Side-chain swaps in a minibinder against a DUF6876 domain-containing protein

The binder covered a surface of the Dyadobacter psychrotolerans DUF6876 domain-containing protein made of a helical stretch rich in aromatic and acidic side chains, together with nearby loops and strands. The starting design, a 74-residue minibinder, met this surface mainly through its first and third helices. All structures and binding outcomes here were computed predictions, and none was measured in an experiment.

Target sequence: MRTEKLTKADLAEFTGTEQWYRHPIVKSTLYTDGIKYVAETAGAYWLIDEIAFQQTHPLVKNEEFQVWTLNVDLEQSKAVLTCDDGNDRIIYTKQISYTDFPLEEIKIYVTDNVILLPSEY

Starting binder: MAWFFEEVKGTMDPYEYMLLRILLEMKRKKFSKEEREKVRKKLEETEGDPMTIYMALKDFIQEIVEKKKKKKKQ

Modelled complex:
Amino acid sequence: MRTEKLTKADLAEFTGTEQWYRHPIVKSTLYTDGIKYVAETAGAYWLIDEIAFQQTHPLVKNEEFQVWTLNVDLEQSKAVLTCDDGNDRIIYTKQISYTDFPLEEIKIYVTDNVILLPSEY
Amino acid sequence: MAWFFEEVKGTMDPYEYMLLRILLEMKRKKFSKEEREKVRKKLEETEGDPMTIYMALKDFIQEIVEKKKKKKKQ
């Protein structure tokens, strides 16, 4: 059976992207091969959708470089999603009451209207 | 940062994307027939563009998931 568990090693293999994927609802936003892999492998399209939707919010969209962090309590299956400006200034926080996301932490960048992995930057 | 955009993959109709994401989430969370019916009714009564509807449905589905989790703990 193909593994359903995302690992940090898998993420590191994405050093750039061959294709761009347009978000079907927030059409100004694109995402990379690495992000598509995360969404499919971890069942995490909800995370990509959330990040994309927040691009319509003035406080978020005005930041040219965004660091999105999902911090997961794997024991309780809870998480906190934050966005900062790359200088530790938090501009958005959302509590996630349940997630089965398999990593304790994932960082995702948004720049130039592209959602991407740090390894693809 | 230099990005070389050779190809942007096609997009899906926003309403179809919303419906697909809702269906897949209910399947992934193993919603019962009754729970799926609640979501269907919520979808029917919610008006707006696809983003507005999807955001409301995401919240509603999360509430159902939270209740399922609490019930298992008891």

Each candidate was made from the baseline, the best design up to that point, and compared with it. Residues belong to the binder unless marked as the target's.

1. R21Q replaced a helix 1 arginine that rested against target Y45. Predicted stability was essentially unchanged, and the starting design remained the baseline. The glutamine only grazed target Y45 and D49, while P14 gained contact with target P24. The arginine's packing therefore seemed to contribute little that could not be made up elsewhere.

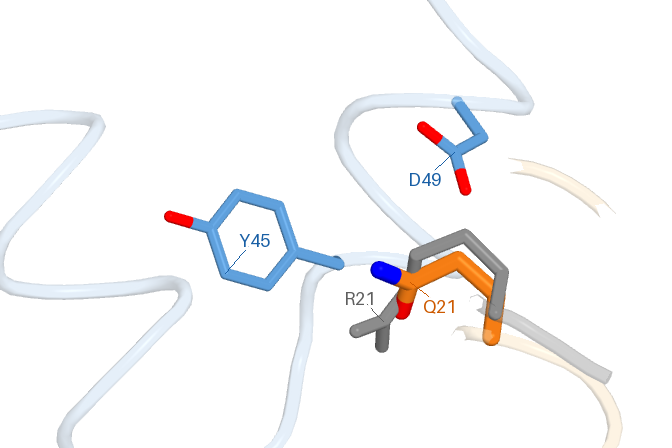
R21Q beside target Y45 and D49, with the old side chain in gray, the new one in orange and target residues in blue. Each close-up shows one of several predicted models, with close polar atoms joined by dashes; some don't hold up in repeat predictions, and the text doesn't count them.

2. R28H and E66R came together. In helix 1, R28 had hydrogen-bonded to the backbone of target A42, touched target G43 and formed a salt bridge with target D100; in helix 3, E66 had lain against target S97. The pair was predicted to destabilize the complex and was dropped. No reliable binding pose emerged. Histidine, shorter and mostly neutral, probably could not replace arginine's bonds, although the charge reversal may also have mattered.

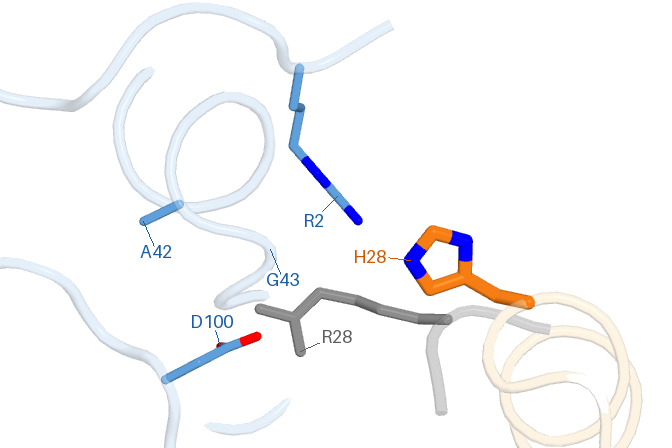
R28H with target R2, A42, G43 and D100.

3. T11I, R21N and V65M changed a loop threonine that brushed target R22 and K27, the arginine on target Y45, and a helix 3 valine on target Y98. The prediction was a less stable complex, so the baseline stood. The binder could not be placed with confidence, leaving no contacts to show which swap was responsible.

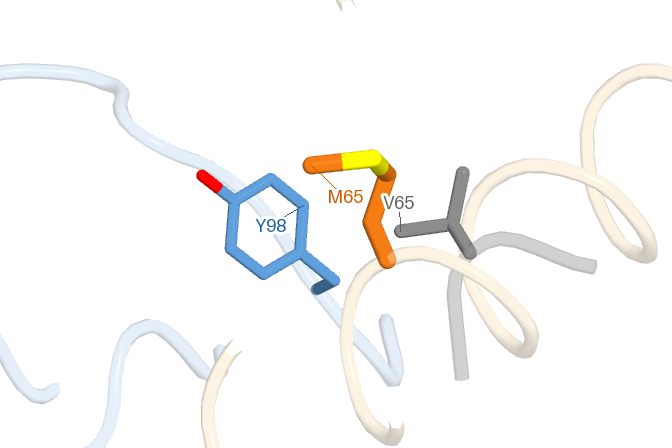
V65M next to target Y98.

4. F5R altered a loop residue with no lasting target contact, and Y54L replaced a helix 3 tyrosine that lay against target I25, D49 and F53 and hydrogen-bonded to that aspartate. Together they were predicted to destabilize the complex severely, and neither was kept. The pose became uncertain. Losing the tyrosine's ring and hydroxyl was the likelier cause, though this candidate did not isolate it.

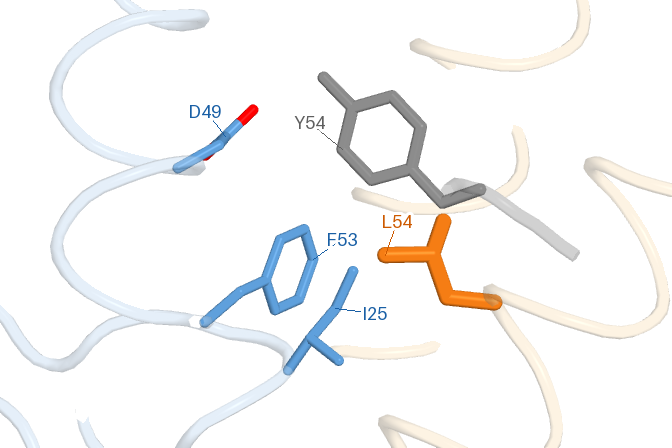
Y54L among target I25, D49 and F53.

5. V65A trimmed the helix 3 valine that touched target Y98. This swap was predicted to stabilize the complex greatly and became the baseline. Alanine still met target Y98. K58 gained packing against target W46 and F53 while approaching the like-charged target K94, and K69 lost its hydrogen bond to the backbone of target Q76. The smaller side chain may have let helix 3 settle more snugly, and alanine also favors helices more than branched valine does.

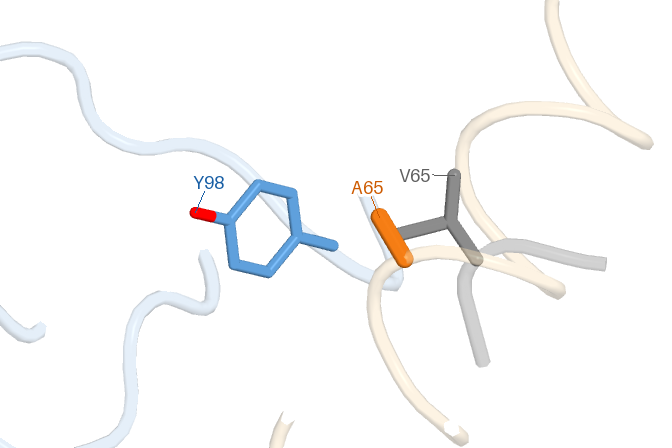
V65A next to target Y98.

6. K9V changed a loop lysine that had no steady partner, and E25Q a helix 1 glutamate that skimmed target G43. The modelled complex was more stable, and both swaps were carried forward. V9 now packed against target Y21, while Q25 lightly touched target W46. Either the added hydrophobic contact or the removal of a negative charge near an acidic surface could have helped.

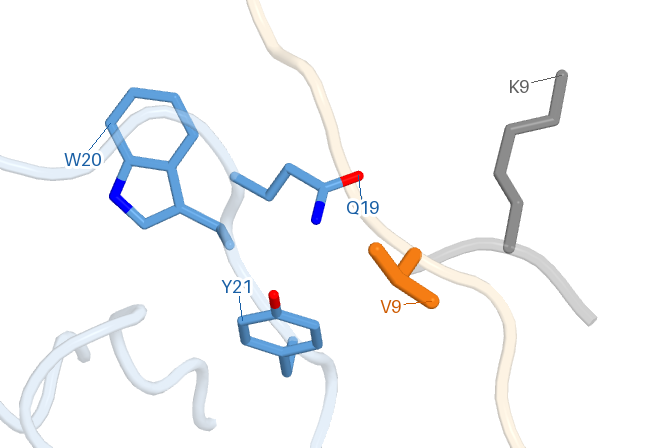
K9V with target Q19, W20 and Y21, the old binder laid onto the new pose.

7. Q62F replaced a helix 3 glutamine in glancing contact with target W46, I96, S97 and Y98. A large destabilization was predicted, and the swap was discarded. The ring packed against target W46 and I96, but Y54 lost its packing with target F53, as did K58 with target E50 and F53. The added bulk apparently made its own contacts at the expense of others along the helix.

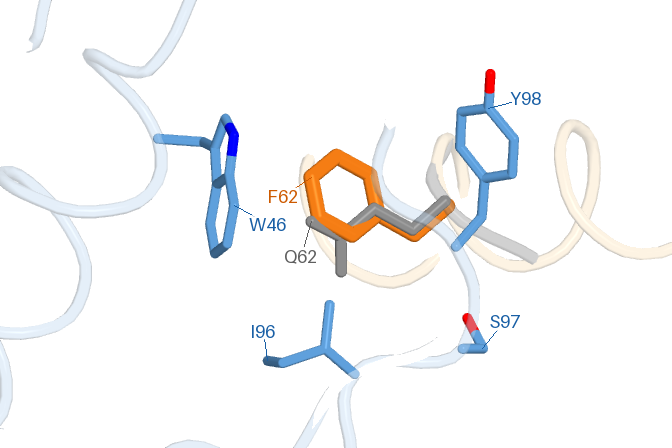
Q62F among target W46, I96, S97 and Y98.

8. P14A and M55R replaced a helix 1 proline on target I25 and a helix 3 methionine on target F53. They were predicted to destabilize the complex greatly and were not retained. No dependable pose remained. A charge against the target's phenylalanine, or the loss of proline's rigid ring, might have been responsible.

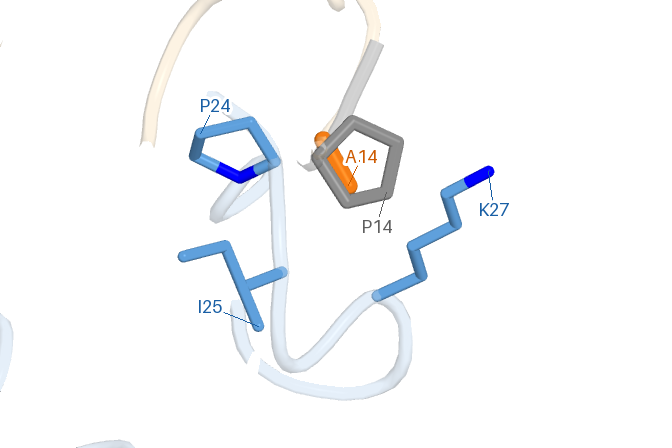
P14A near target P24, I25 and K27.

9. Y54F, D59S and E66K all fell in helix 3. Y54 had hydrogen-bonded to target D49 and touched target F53; D59 had formed a salt bridge with target K94 while lying near target E50; E66 had paired with target K78 and touched target S97. The computed complex was far less stable, and the baseline held. Its geometry was too uncertain to read. Each swap removed a polar interaction, so the missing tyrosine hydroxyl was only one possible cause.

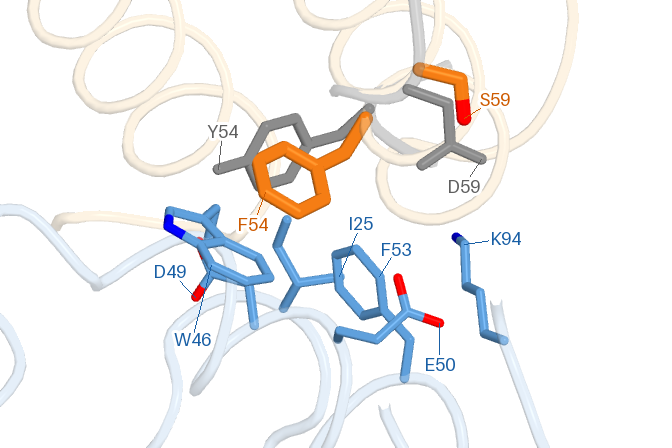
Y54F and D59S laid onto the earlier design's pose, with target residues including D49, E50, F53 and K94.

10. K29N shortened a helix 1 lysine on target Y98, and E66A removed the glutamate that met target K78 and S97. The pair was predicted to stabilize the complex and joined the baseline. N29 scarcely reached target Y98, A66 kept contact with target S97, and Q62 gained a hydrogen bond to the backbone of target Y98. The salt bridge appeared dispensable, and smaller side chains may have eased the fit against this target loop.

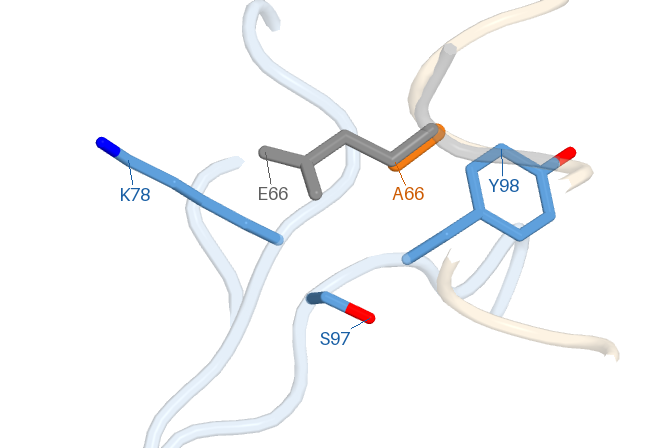
E66A with target K78, S97 and Y98.

11. Y17V replaced the helix 1 tyrosine that covered target P24, I25 and D49 and hydrogen-bonded to the aspartate. The swap was predicted to destabilize the complex and was set aside. Valine kept target P24 and I25 but lost target D49, and the pose shifted. R21 formed a salt bridge with that aspartate and M55 reached target E50, while V8 and V9 lost contacts with target Q19, W20 and R22. The new contacts apparently did not make up for the tyrosine's reach and hydroxyl.

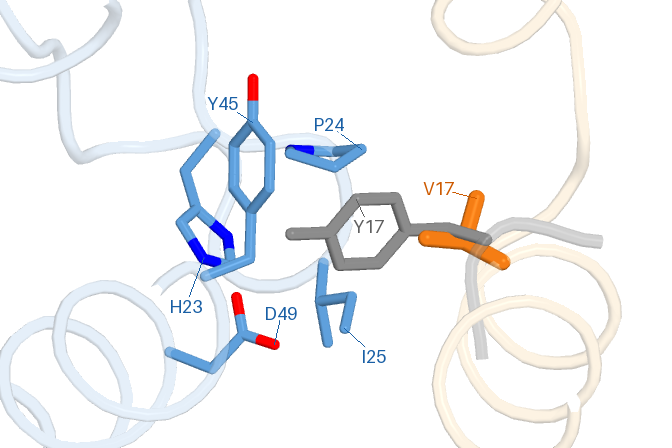
Y17V with target H23, P24, I25, Y45 and D49.

12. D13T, K58M and K71R were combined. Of the old residues only K58, in helix 3, had held steady contacts, lying on target W46 and F53 and pairing with target E50 close to the positive target K94. Predicted stability rose, and all three swaps entered the baseline. M58 packed against target W46, while V8 and V9 lost the same contacts as in the previous candidate, suggesting that those were not essential. Methionine plausibly kept useful packing while relieving charge repulsion, though its effect was not isolated.

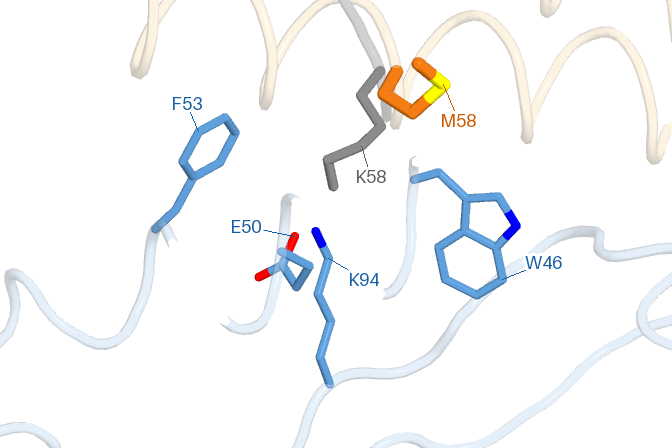
K58M among target W46, E50, F53 and K94.

13. Y54E exchanged the tyrosine on target D49 and F53 for glutamate. It was predicted to destabilize the complex severely and was rejected. The binder had no well-defined placement. Glutamate lacked the ring and would have brought a negative charge toward target D49. Like leucine and phenylalanine before it, it also lacked the hydroxyl, which suggested that the hydrogen bond mattered.

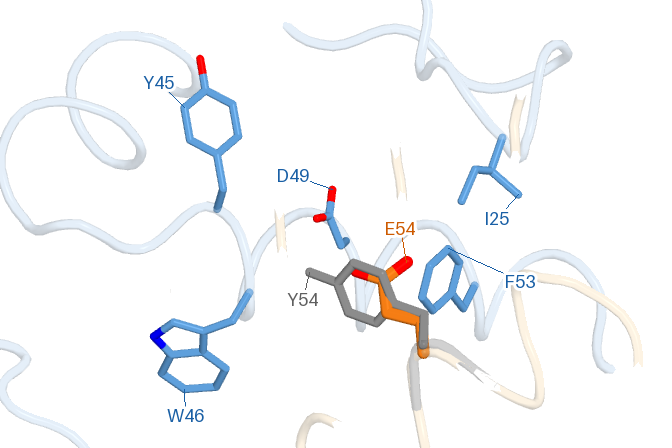
Y54E laid onto the earlier design's pose, with target I25, Y45, W46, D49 and F53.

14. K69F replaced a helix 3 lysine that touched target Q76 and hydrogen-bonded to target S77. The complex was predicted to be about as stable as before, so the baseline was unchanged. Phenylalanine lay against target Y98 instead, perhaps trading polar contact for packing of similar worth.

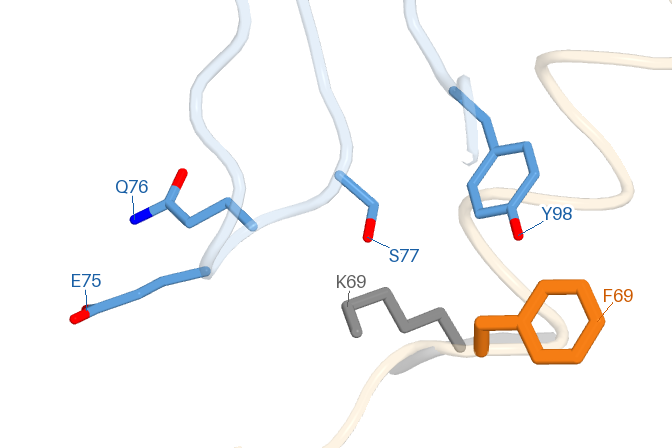
K69F with target E75, Q76, S77 and Y98.

15. K69I changed the same lysine beside target Q76 and S77. Predicted stability stayed about level, and the lysine was retained. Isoleucine also turned to target Y98, while R28 lost its packing on target G43. This position seemed to tolerate quite different side chains.

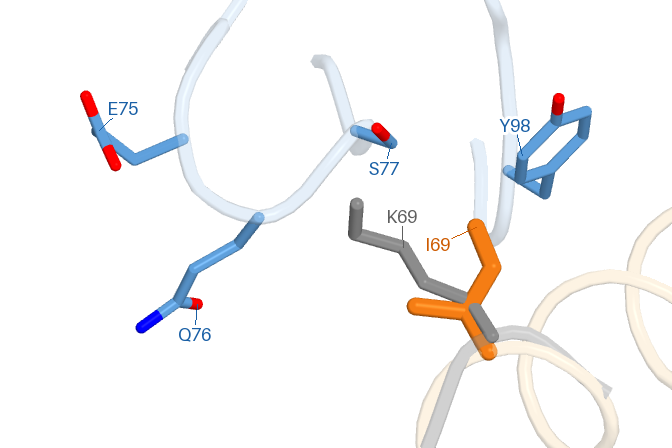
K69I with target E75, Q76, S77 and Y98.

16. R21S, M55K and K69T replaced the arginine on target Y45, the methionine on target F53 and the lysine on target Q76 and S77. The set was predicted to destabilize the complex and was dropped. S21 only brushed target D49, K55 still met target F53, T69 touched target Y98, and K73 gained a hydrogen bond to the backbone of target E75. Since positions 21 and 69 had tolerated other single swaps, the charge at 55 was a reasonable but unproven suspect.

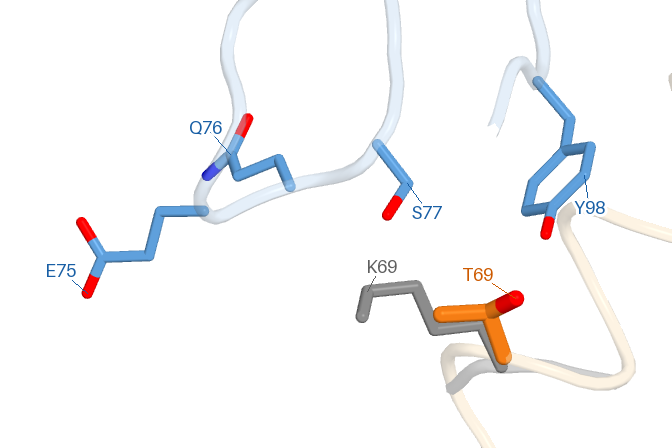
K69T with target E75, Q76, S77 and Y98.

17. Y17L, M55L and Q62R changed the tyrosine on target P24, I25 and D49, the methionine on target F53, and the glutamine that shared a backbone hydrogen bond with target S97. A large destabilization was predicted, and the baseline stood. L17 kept only target P24, and L55 stayed on target F53. R62 paired with target E50 and touched target I96, but lay near the positive target K94. R21 gained a salt bridge to target D49, whereas R28, M58 and E63 lost contacts with target G43, W46 and S97, respectively. The missing tyrosine and the bulk at 62 may both have contributed, in line with the earlier single swaps.

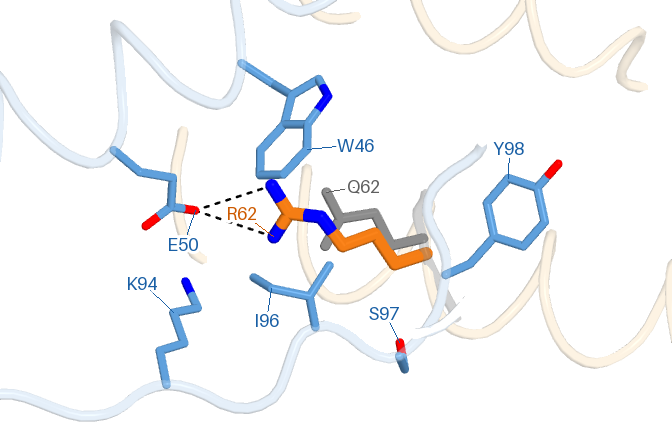
Q62R with target residues including W46, E50, K94, I96 and S97.

The best design was candidate 12, which carried K9V, D13T, E25Q, K29N, K58M, V65A, E66A and K71R. It was predicted to form a far more stable complex than the starting binder, with a confidently modelled interface.

Final binder: MAWFFEEVVGTMTPYEYMLLRILLQMKRNKFSKEEREKVRKKLEETEGDPMTIYMALMDFIQEIAAKKKKRKKQ

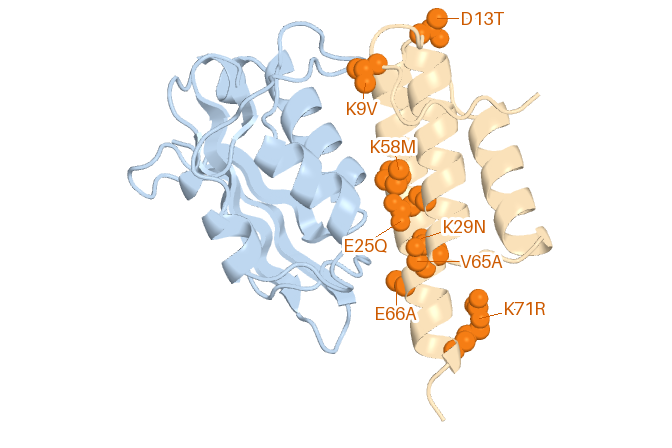
The whole final complex, with the target in pale blue, the binder in pale orange and the side chains that differ from the start as orange spheres.

The predictions favored tyrosines at binder positions 17 and 54, both hydrogen-bonded to target D49, with their rings against target P24 and I25 and target F53, respectively. They also favored keeping P14 on target I25, R28 by target A42 and D100, and M55 on target F53, although these were only changed alongside other residues. Alanine at 65, facing target Y98, gave the clearest single gain. Valine at 9, methionine at 58 and alanine at 66 belonged to favorable combinations, while positions 21 and 69 allowed some variation. The changes to avoid, by these predictions, were removing either tyrosine, adding bulk at 62 and, less certainly, placing a positive charge at 55.